Substitutions in a nanobody against an Akkermansia RHS repeat protein

The starting design was a 115-residue nanobody modelled against an Akkermansia RHS repeat-associated core domain-containing protein, possibly a single domain of it. All structures and binding effects here were computed rather than measured, and may be mistaken.

Target sequence: MKTSTGIWTVTYNAENRPVKFESEDGGTTVECAYDSMGRRFEKKVTVGGTTGFHARYLYRDYLQVAECDLTGETPALVCSYLWDPSEPEATRVLAMTRWEANGTQVKEHLYCMHDAMKNVTSLFGEARGRRALYEYRPYGGLVTSEGNMAQENKFRFSSEYMDDELGLIYYNYRHLNPHDGRWISRDPIMEQGGWNLFAFVKIMV

Starting design: QVQLQESGGGLVQPGGSLRLSCAASGSNFIVLTIGWYRQPPGKQREWVATINFLGRTDYADSVKGRFAISRDNAKNTVYLQMNDLKPEDTAVYYCNARRYYKESWGQGTQVTVSS

Structure prediction before any mutation:
């Protein structure tokens, strides 16, 4: 599988969800775990045998509300998200809160600007100007990514999570490959008579 | 705890070049994202460039095409090659390391561009 970041060997679980991505050179591995609702609750990135990223995700329904760092002895809250409450589905991320290492003190709030398609176009800090700027190709590939928070913020195209390591966008059930505009797996709902067919239809709109 | 040591600063004429180095110790370098920031005289610190642990680079508009960030994982070092230097590039240059949301700063190195 080819993406904007390289060529990947993908291993799927019995439910046709990708659980392991291995880079062509064998230097990078991305592992994903899914809960009983099919939500990705864990991601681990290993480079040269060293864990560079290990996160657990907390959800309210299908909205990611928190991210915890698992690289230490205990999980530590590092990031949380405020979503637009006026839309029950296919909503947009309004703010990102960064937390201090103790997980109990706010480090800063970053506020999201959007276009009409709910793509995050920029981030602003409380006392500072623009902290990130994003411009997109039609299928979510980045044309522009600028600012000191541009890489750390993961919610970008359509207010969905960008897996920068893979060059893929995570949409609840599937990863979208912006490099070729294709899903990397068949829609599990379409194959099995559909749990969240409404969310799939919204992704296509 | 990551410790960062900048070097390679100095005095250079306009149009000249410098190469800054950021040596890291006390942590696994290969998983760090390294950034360069600068603080011009009397101004706030501003972002210059970043290289993540996968080798992706990003640059501020003011330095695109003139500055190049690179990393050598075998030497635990990140470099900032600065070409076509201008008087407005005069600043203290700081190295920053991130692992996920945790960050560390170096002490800085002075770059002065004047005739």
């Amino acid at each position: 599988m080819k993406t904007s970041t390289g060529i990947w060997t993908v291993t799927y679980n019995a439910e046709n969800r990708p659980v392991k991505f291995e880079s062509e050179d064998g230097g990078t591995t991305v592992e994903c775990a899914y809960d009983s609702m099919g939500r990705r609750f864990e991601k681990k990135v290993t480079v040269g045998g060293t864990t560079g990223f290990h996160a657990r995700y907390l959800y309210r329904d299908y909205l990611q509300v928190a991210e915890c760092d698992l690289t230490g002895e205990t999980p530590a809250l590092v990031c949380s998200y405020l979503w637009d409450p006026s839309e029950p589905e296919a909503t947009r991320v309004l703010a990102m809160t960064r937390w201090e290492a103790n997980g109990t003190q706010v480090k800063e709030h970053l506020y999201c600007m959007h276009d009409a398609m709910k793509n995050v176009t920029s981030l602003f800090g409380e006392a500072r100007g623009r902290r990130a700027l994003y411009e997109y190709r039609p299928y979510g590939g980045l044309v522009t990514s600028e600012g000191n928070m541009a890489q750390e913020n993961k919610f970008r195209f359509s207010s969905e999570y960008m897996d920068d390591e893979l060059g893929l966008i995570y949409y609840n059930y599937r990863h979208l490959n912006p490099h070729d505009g294709r899903w990397i797996s068949r829609d599990p709902i379409m194959e099995q008579g559909g749990w969240n067919l409404f969310a799939f239809v919204k992704i296509m709109v | 705890q990551v410790q960062l040591q900048e070097s390679g600063g100095g005095l250079v004429q306009p149009g000249g070049s410098l190469r800054l180095s950021c040596a890291a110790s006390g942590s696994n370098f290969i998983v760090l994202t390294i950034g360069w920031y600068r603080q011009p005289p009397g101004k706030q610190r501003e972002w210059v460039a970043t290289i993540n642990f996968l080798g992706r680079t990003d640059y501020a508009d003011s330095v695109k095409g003139r500055f190049a960030i690179s990393r050598d994982n075998a030497k635990n070092t990140v470099y900032l090659q600065m070409n076509d230097l201008k008087p407005e590039d005069t600043a203290v240059y700081y190295c920053n390391a991130r692992r996920y949301y945790k960050e560390s700063w170096g002490q800085g190195t002075q770059v002065t561009v004047s005739s």

Both chains are numbered sequentially, without an antibody numbering scheme. The nanobody's CDR1 lay against target Thr50 and Gly52. In CDR2, Phe53 rested on target Val45 and Val47, and Arg56 formed a salt bridge with target Asp164. In CDR3, Tyr100 and Tyr101 flanked target Val78, while Arg98 paired with target Glu152. The framework reached the target loop spanning Glu146 to Asn148.

1. L54V+D58N left predicted affinity about the same. In CDR2, Val54 touched target Glu165 as leucine had. Asn58 exchanged the aspartate's hydrogen bond to target Gln151 for bonds to the side chain and backbone of Ser145, apparently an even trade. The starting sequence remained the working design.

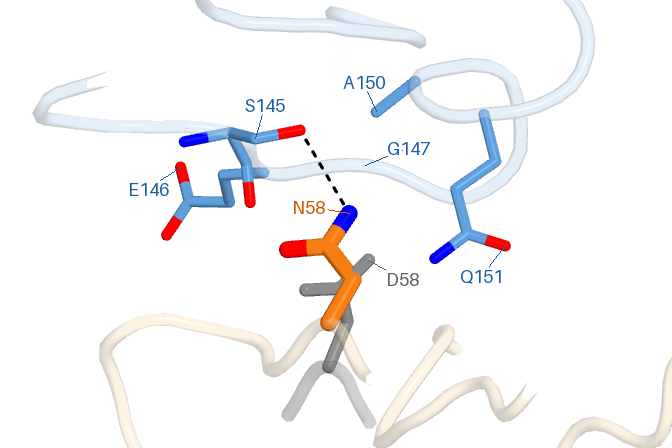
D58N near target Ser145, Gly147 and Gln151, with the old side chain gray, the new one orange and target residues blue. In every panel, a dashed line is a polar contact in that particular model; the discussion ignores those that don't recur across predictions.

2. F53P+Y100A ranked worse. Binder Phe53 had covered target Val45 and Val47, and Tyr100 had lain against the target's own Phe53, Ala55, Asp69 and Val78 while hydrogen-bonding to Glu67. Removing both rings plausibly cost packing, but the variant could not be placed reliably enough to tell.

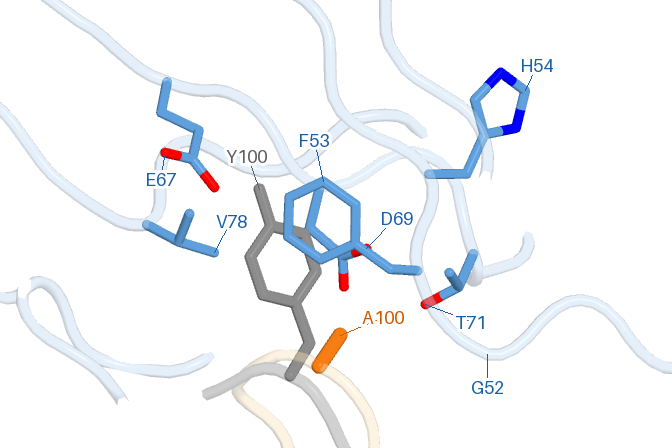
Y100A with target Phe53, Glu67, Asp69 and Val78.

3. N28Q+T50N made no appreciable difference to predicted binding. In CDR1, Asn28 had leaned on target Thr50, whereas Gln28 only grazed Thr71. Binder position 50 went from brushing target Gln151 to brushing Gly147 and Asn148. These contacts seemed peripheral, and neither substitution was kept.

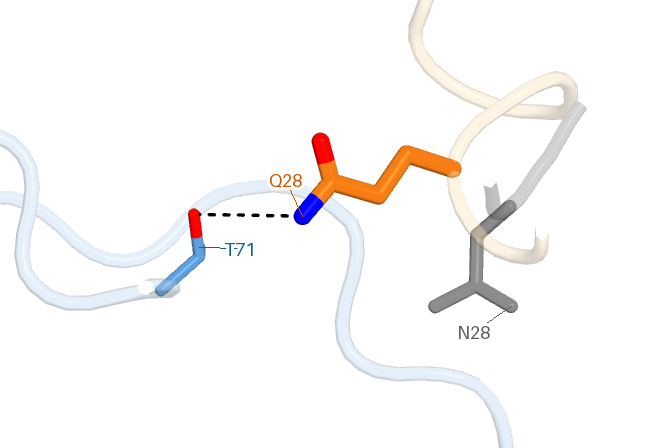
N28Q beside target Thr71, with the old binder superimposed on the new pose.

4. N52R+Y100F was a poorer predicted binder. Phenylalanine lacked the hydroxyl that binder Tyr100 could offer target Glu67, and arginine added bulk and charge where CDR2 Asn52 had just reached target Gln151. Either could have mattered, and the pose was too uncertain to show new contacts.

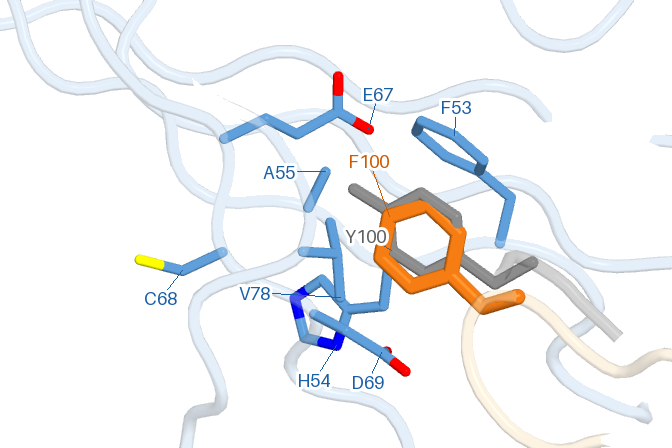
Y100F among target Phe53, Ala55, Glu67, Asp69 and Val78.

5. With F53W+Y101F, the ranking was essentially unchanged. Binder Trp53 still covered target Val45 and Val47 and extended to Glu165. Phe101 held on to target Val78 but gave up the tyrosine's contacts with Cys79, Met96 and Glu152. Either those were worth little or the larger ring at 53 compensated. The pair was not adopted.

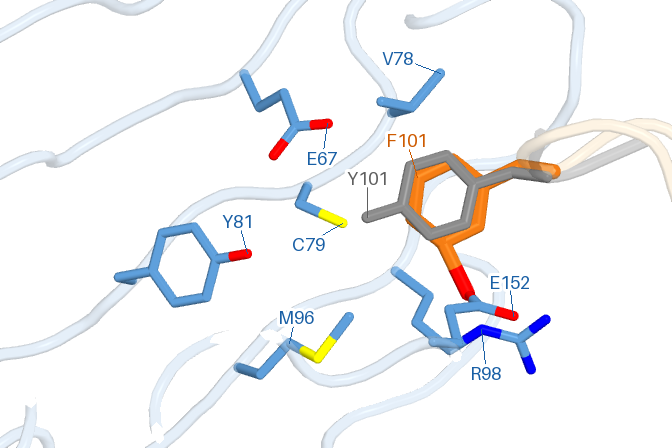
Y101F with target Val78, Cys79, Met96 and Glu152.

6. T50I+R56L was predicted to impair binding. Binder Ile50 fitted more closely against target Gln151, and Ile30 picked up Val47. Leu56, however, could replace neither the arginine's salt bridge to target Asp164 nor its hydrogen bond to Ser145, and binder Asp58 lost its bond to Gln151. These polar losses probably outweighed both the added packing and any relief from moving a positive charge away from target Arg156.

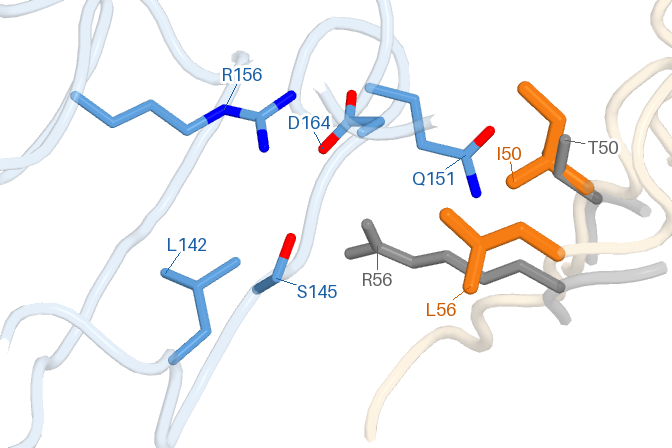
R56L and T50I near target Ser145, Gln151, Arg156 and Asp164.

7. Predicted affinity was far lower for V31E+Y100N. Glutamate put a charge where CDR1 Val31 had nestled against target Thr50 and Gly52, and asparagine removed the broad aromatic surface of binder Tyr100. Both could have weakened packing, although no dependable pose emerged to confirm it.

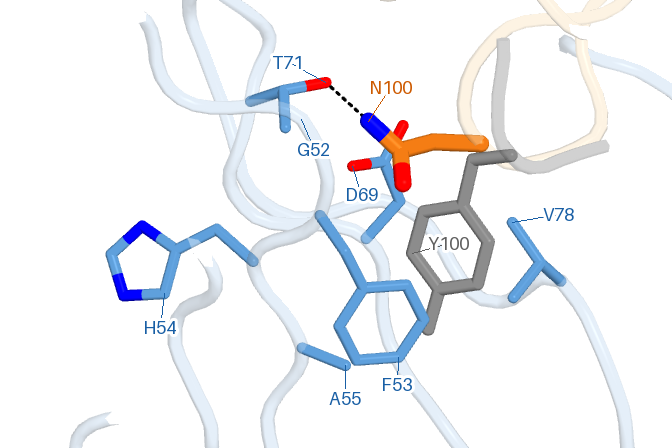
Y100N with target Gly52, Phe53, Asp69 and Val78.

8. Y100G+Y101M was expected to be a much stronger binder. Gly100 gave up the tyrosine's extensive contacts and only skimmed target Asp69 and Thr71. Met101 left target Cys79, Met96 and Glu152 to lie against Asp69, Ala76, Val78 and Ala101, with its backbone hydrogen-bonded to Asp69. In CDR1, Asn28 gained a hydrogen bond to target Thr50, Ile30 moved from Thr50 to Val47, and Val31 added Thr51. Binder Glu103 lost its salt bridge to target Lys107. A small, flexible glycine may have let CDR3 reseat around the methionine, though the substitutions were not separated. This became the working design.

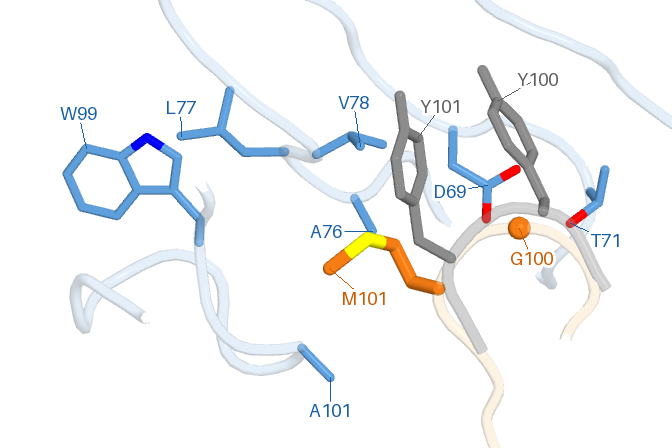
Y100G+Y101M near target Asp69, Ala76, Val78 and Ala101, with the old binder overlaid on the new pose.

9. N52R+M101L ranked worse than the new working design, even though binder Arg52 gained a salt bridge to target Asp164. Leu101 retained target Ala76, Val78 and Ala101 but lost both the packing and the backbone hydrogen bond with Asp69. Branching may have displaced the loop. However, Arg52 had also appeared in variant 4, so it could have shared the blame.

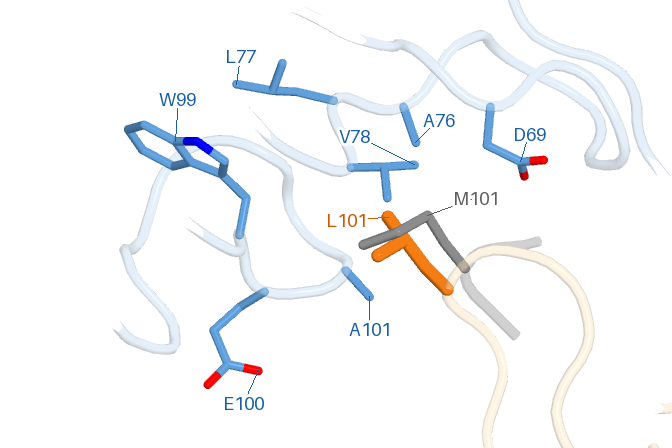
M101L among target Asp69, Ala76, Val78 and Ala101.

10. N28I+N52S was a better predicted binder and was carried forward. Binder Ile28 stayed against target Thr50 but lost the asparagine's hydrogen bond, while Ser52, like Asn52, scarcely met target Gln151. A nonpolar side chain might suit the threonine's methyl group, but the contacts did not clearly explain the gain.

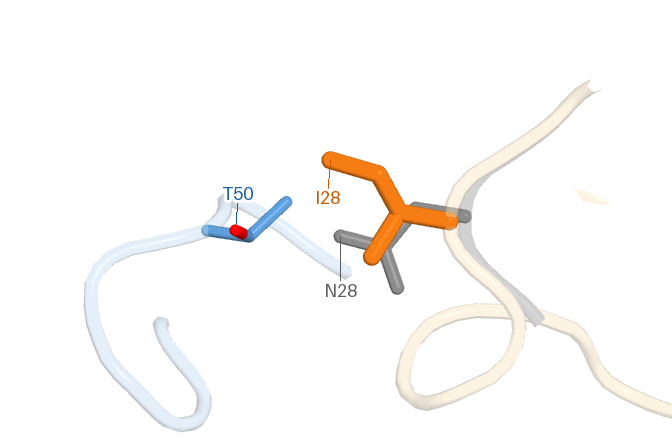
N28I beside target Thr50.

11. I30K+D58N was predicted to improve binding. Binder Lys30 preserved the isoleucine's packing on target Val47 and also reached Gly48, hydrogen-bonding to its backbone. This suited a side chain with a long nonpolar stem and a polar tip. Asn58 bonded to the backbone of target Gly147 in place of Gln151. D58N had brought no net gain in variant 1, which hinted at lysine's importance, but its partners and background differed there. Both substitutions joined the working design.

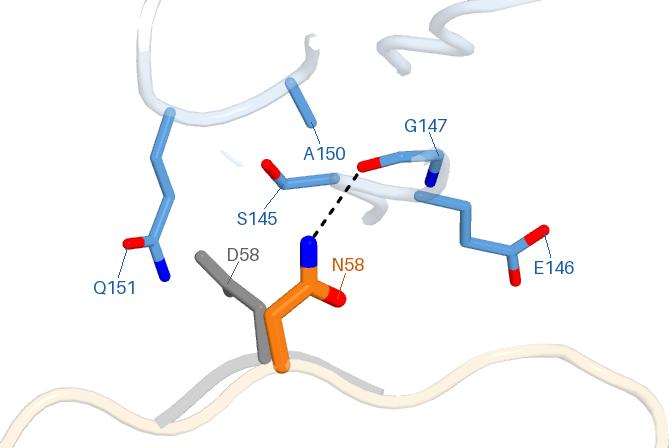
D58N with target Ser145, Glu146, Gly147 and Gln151.

12. V31N+F53N ranked far worse. Binder Val31 and Phe53 had together covered target Val47 and Gly52, with Val31 extending to Thr50 and Thr51 and Phe53 to Val45. Polar amides were probably a poor match for this largely nonpolar strand surface, though the variant's placement was unresolved.

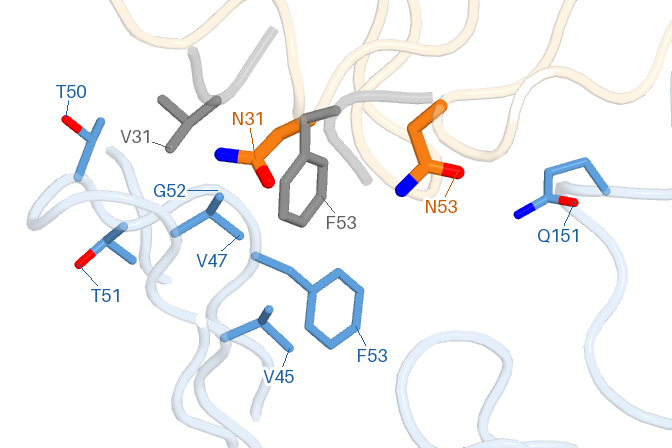
V31N+F53N with target Val45, Val47, Thr50, Thr51 and Gly52.

13. For F53M+G100Y, predicted affinity fell sharply. Binder Met53 kept target Val45 and Gly52 but lost Val47. Tyr100 recovered its original contacts, including the hydrogen bond to target Glu67, while Met101 lost Ala76 and both its packing and backbone bond with Asp69. This suggested that the tyrosine competed with methionine's seating, although the missing ring at binder position 53 may also have contributed.

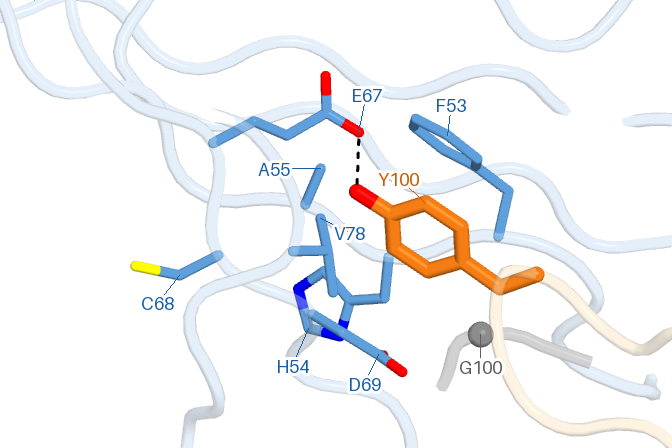
G100Y among target Phe53, Ala55, Glu67, Asp69 and Val78.

14. K30P+M101Y was expected to be a much weaker binder. Pro30 lost target Gly48 and kept only a glancing contact with Val47, and binder Phe53 slipped off Gly52. Tyr101 hydrogen-bonded to target Glu67 and reached Cys79 and Glu152, but gave up Ala76, Ala101 and the backbone bond to Asp69. Binder Gly100 gained a backbone-to-backbone hydrogen bond with target Gly52. The new bonds apparently could not offset the losses in both loops.

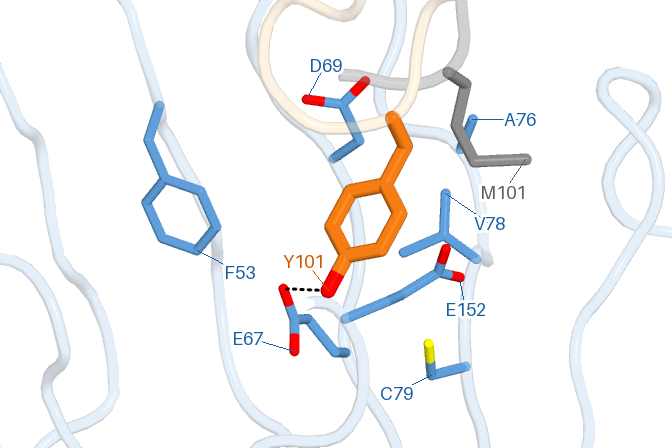
M101Y with target Glu67, Asp69, Val78, Cys79 and Glu152.

15. K30V+R56E was a poorer predicted binder. The shorter binder Val30 hardly reached target Val47 and lost the hydrogen bond to Gly48. Glu56 replaced a salt bridge with a like charge beside target Asp164. The probable repulsion fitted variant 6, where losing Arg56 also accompanied a decline, but neither variant isolated it.

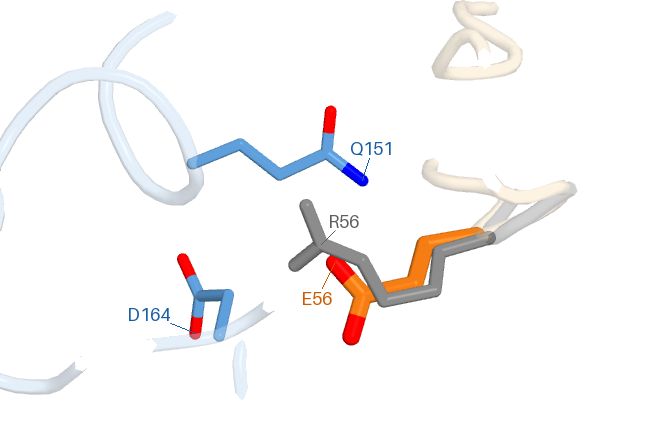
R56E near target Gln151 and Asp164.

The best design was variant 11, carrying N28I+I30K+N52S+D58N+Y100G+Y101M. It ranked far better than the start, and its interface was predicted with confidence.

Final design: QVQLQESGGGLVQPGGSLRLSCAASGSIFKVLTIGWYRQPPGKQREWVATISFLGRTNYADSVKGRFAISRDNAKNTVYLQMNDLKPEDTAVYYCNARRGMKESWGQGTQVTVSS

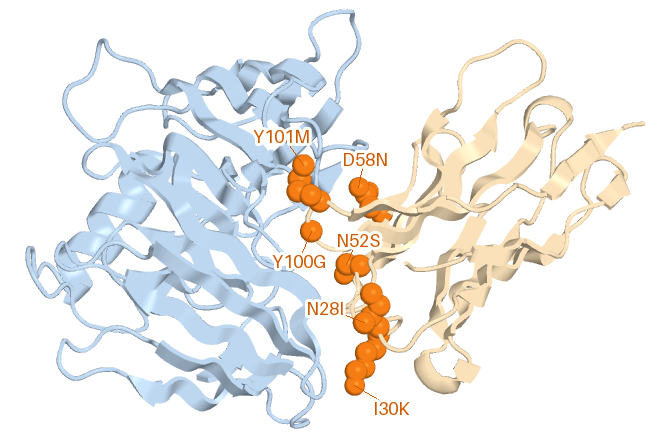
The final complex, with the target pale blue, the binder pale orange and side chains that differ from the start as orange spheres.

Substitutions always came in pairs, so preferences at single positions remain inferences. The predictions most clearly favored binder Gly100 together with Met101, whose flexible, unbranched side chain lay on target Ala76, Val78 and Ala101 while its backbone bonded to Asp69. They also favored nonpolar cover for the target strands around Val45, Val47 and Gly52, supplied by binder Val31 and an aromatic ring at 53. A long hydrogen-bond donor at binder position 30 suited target Gly48, and a positive side chain at 56 suited Asp164. Binder Ile28, Ser52 and Asn58 belonged to improved variants, but their individual roles were less clear. Binder Arg98 and Lys64 formed salt bridges with target Glu152 and Glu146, and Trp47 rested on Gly147 and Asn148, though none of these was varied.

The predictions disfavored variants with polar residues at binder position 31, proline or asparagine at 53, proline or valine at 30, arginine at 52, or leucine or glutamate at 56. Once the Gly100 and Met101 pair was in place, variants that put tyrosine back at either position, or leucine at 101, also ranked worse.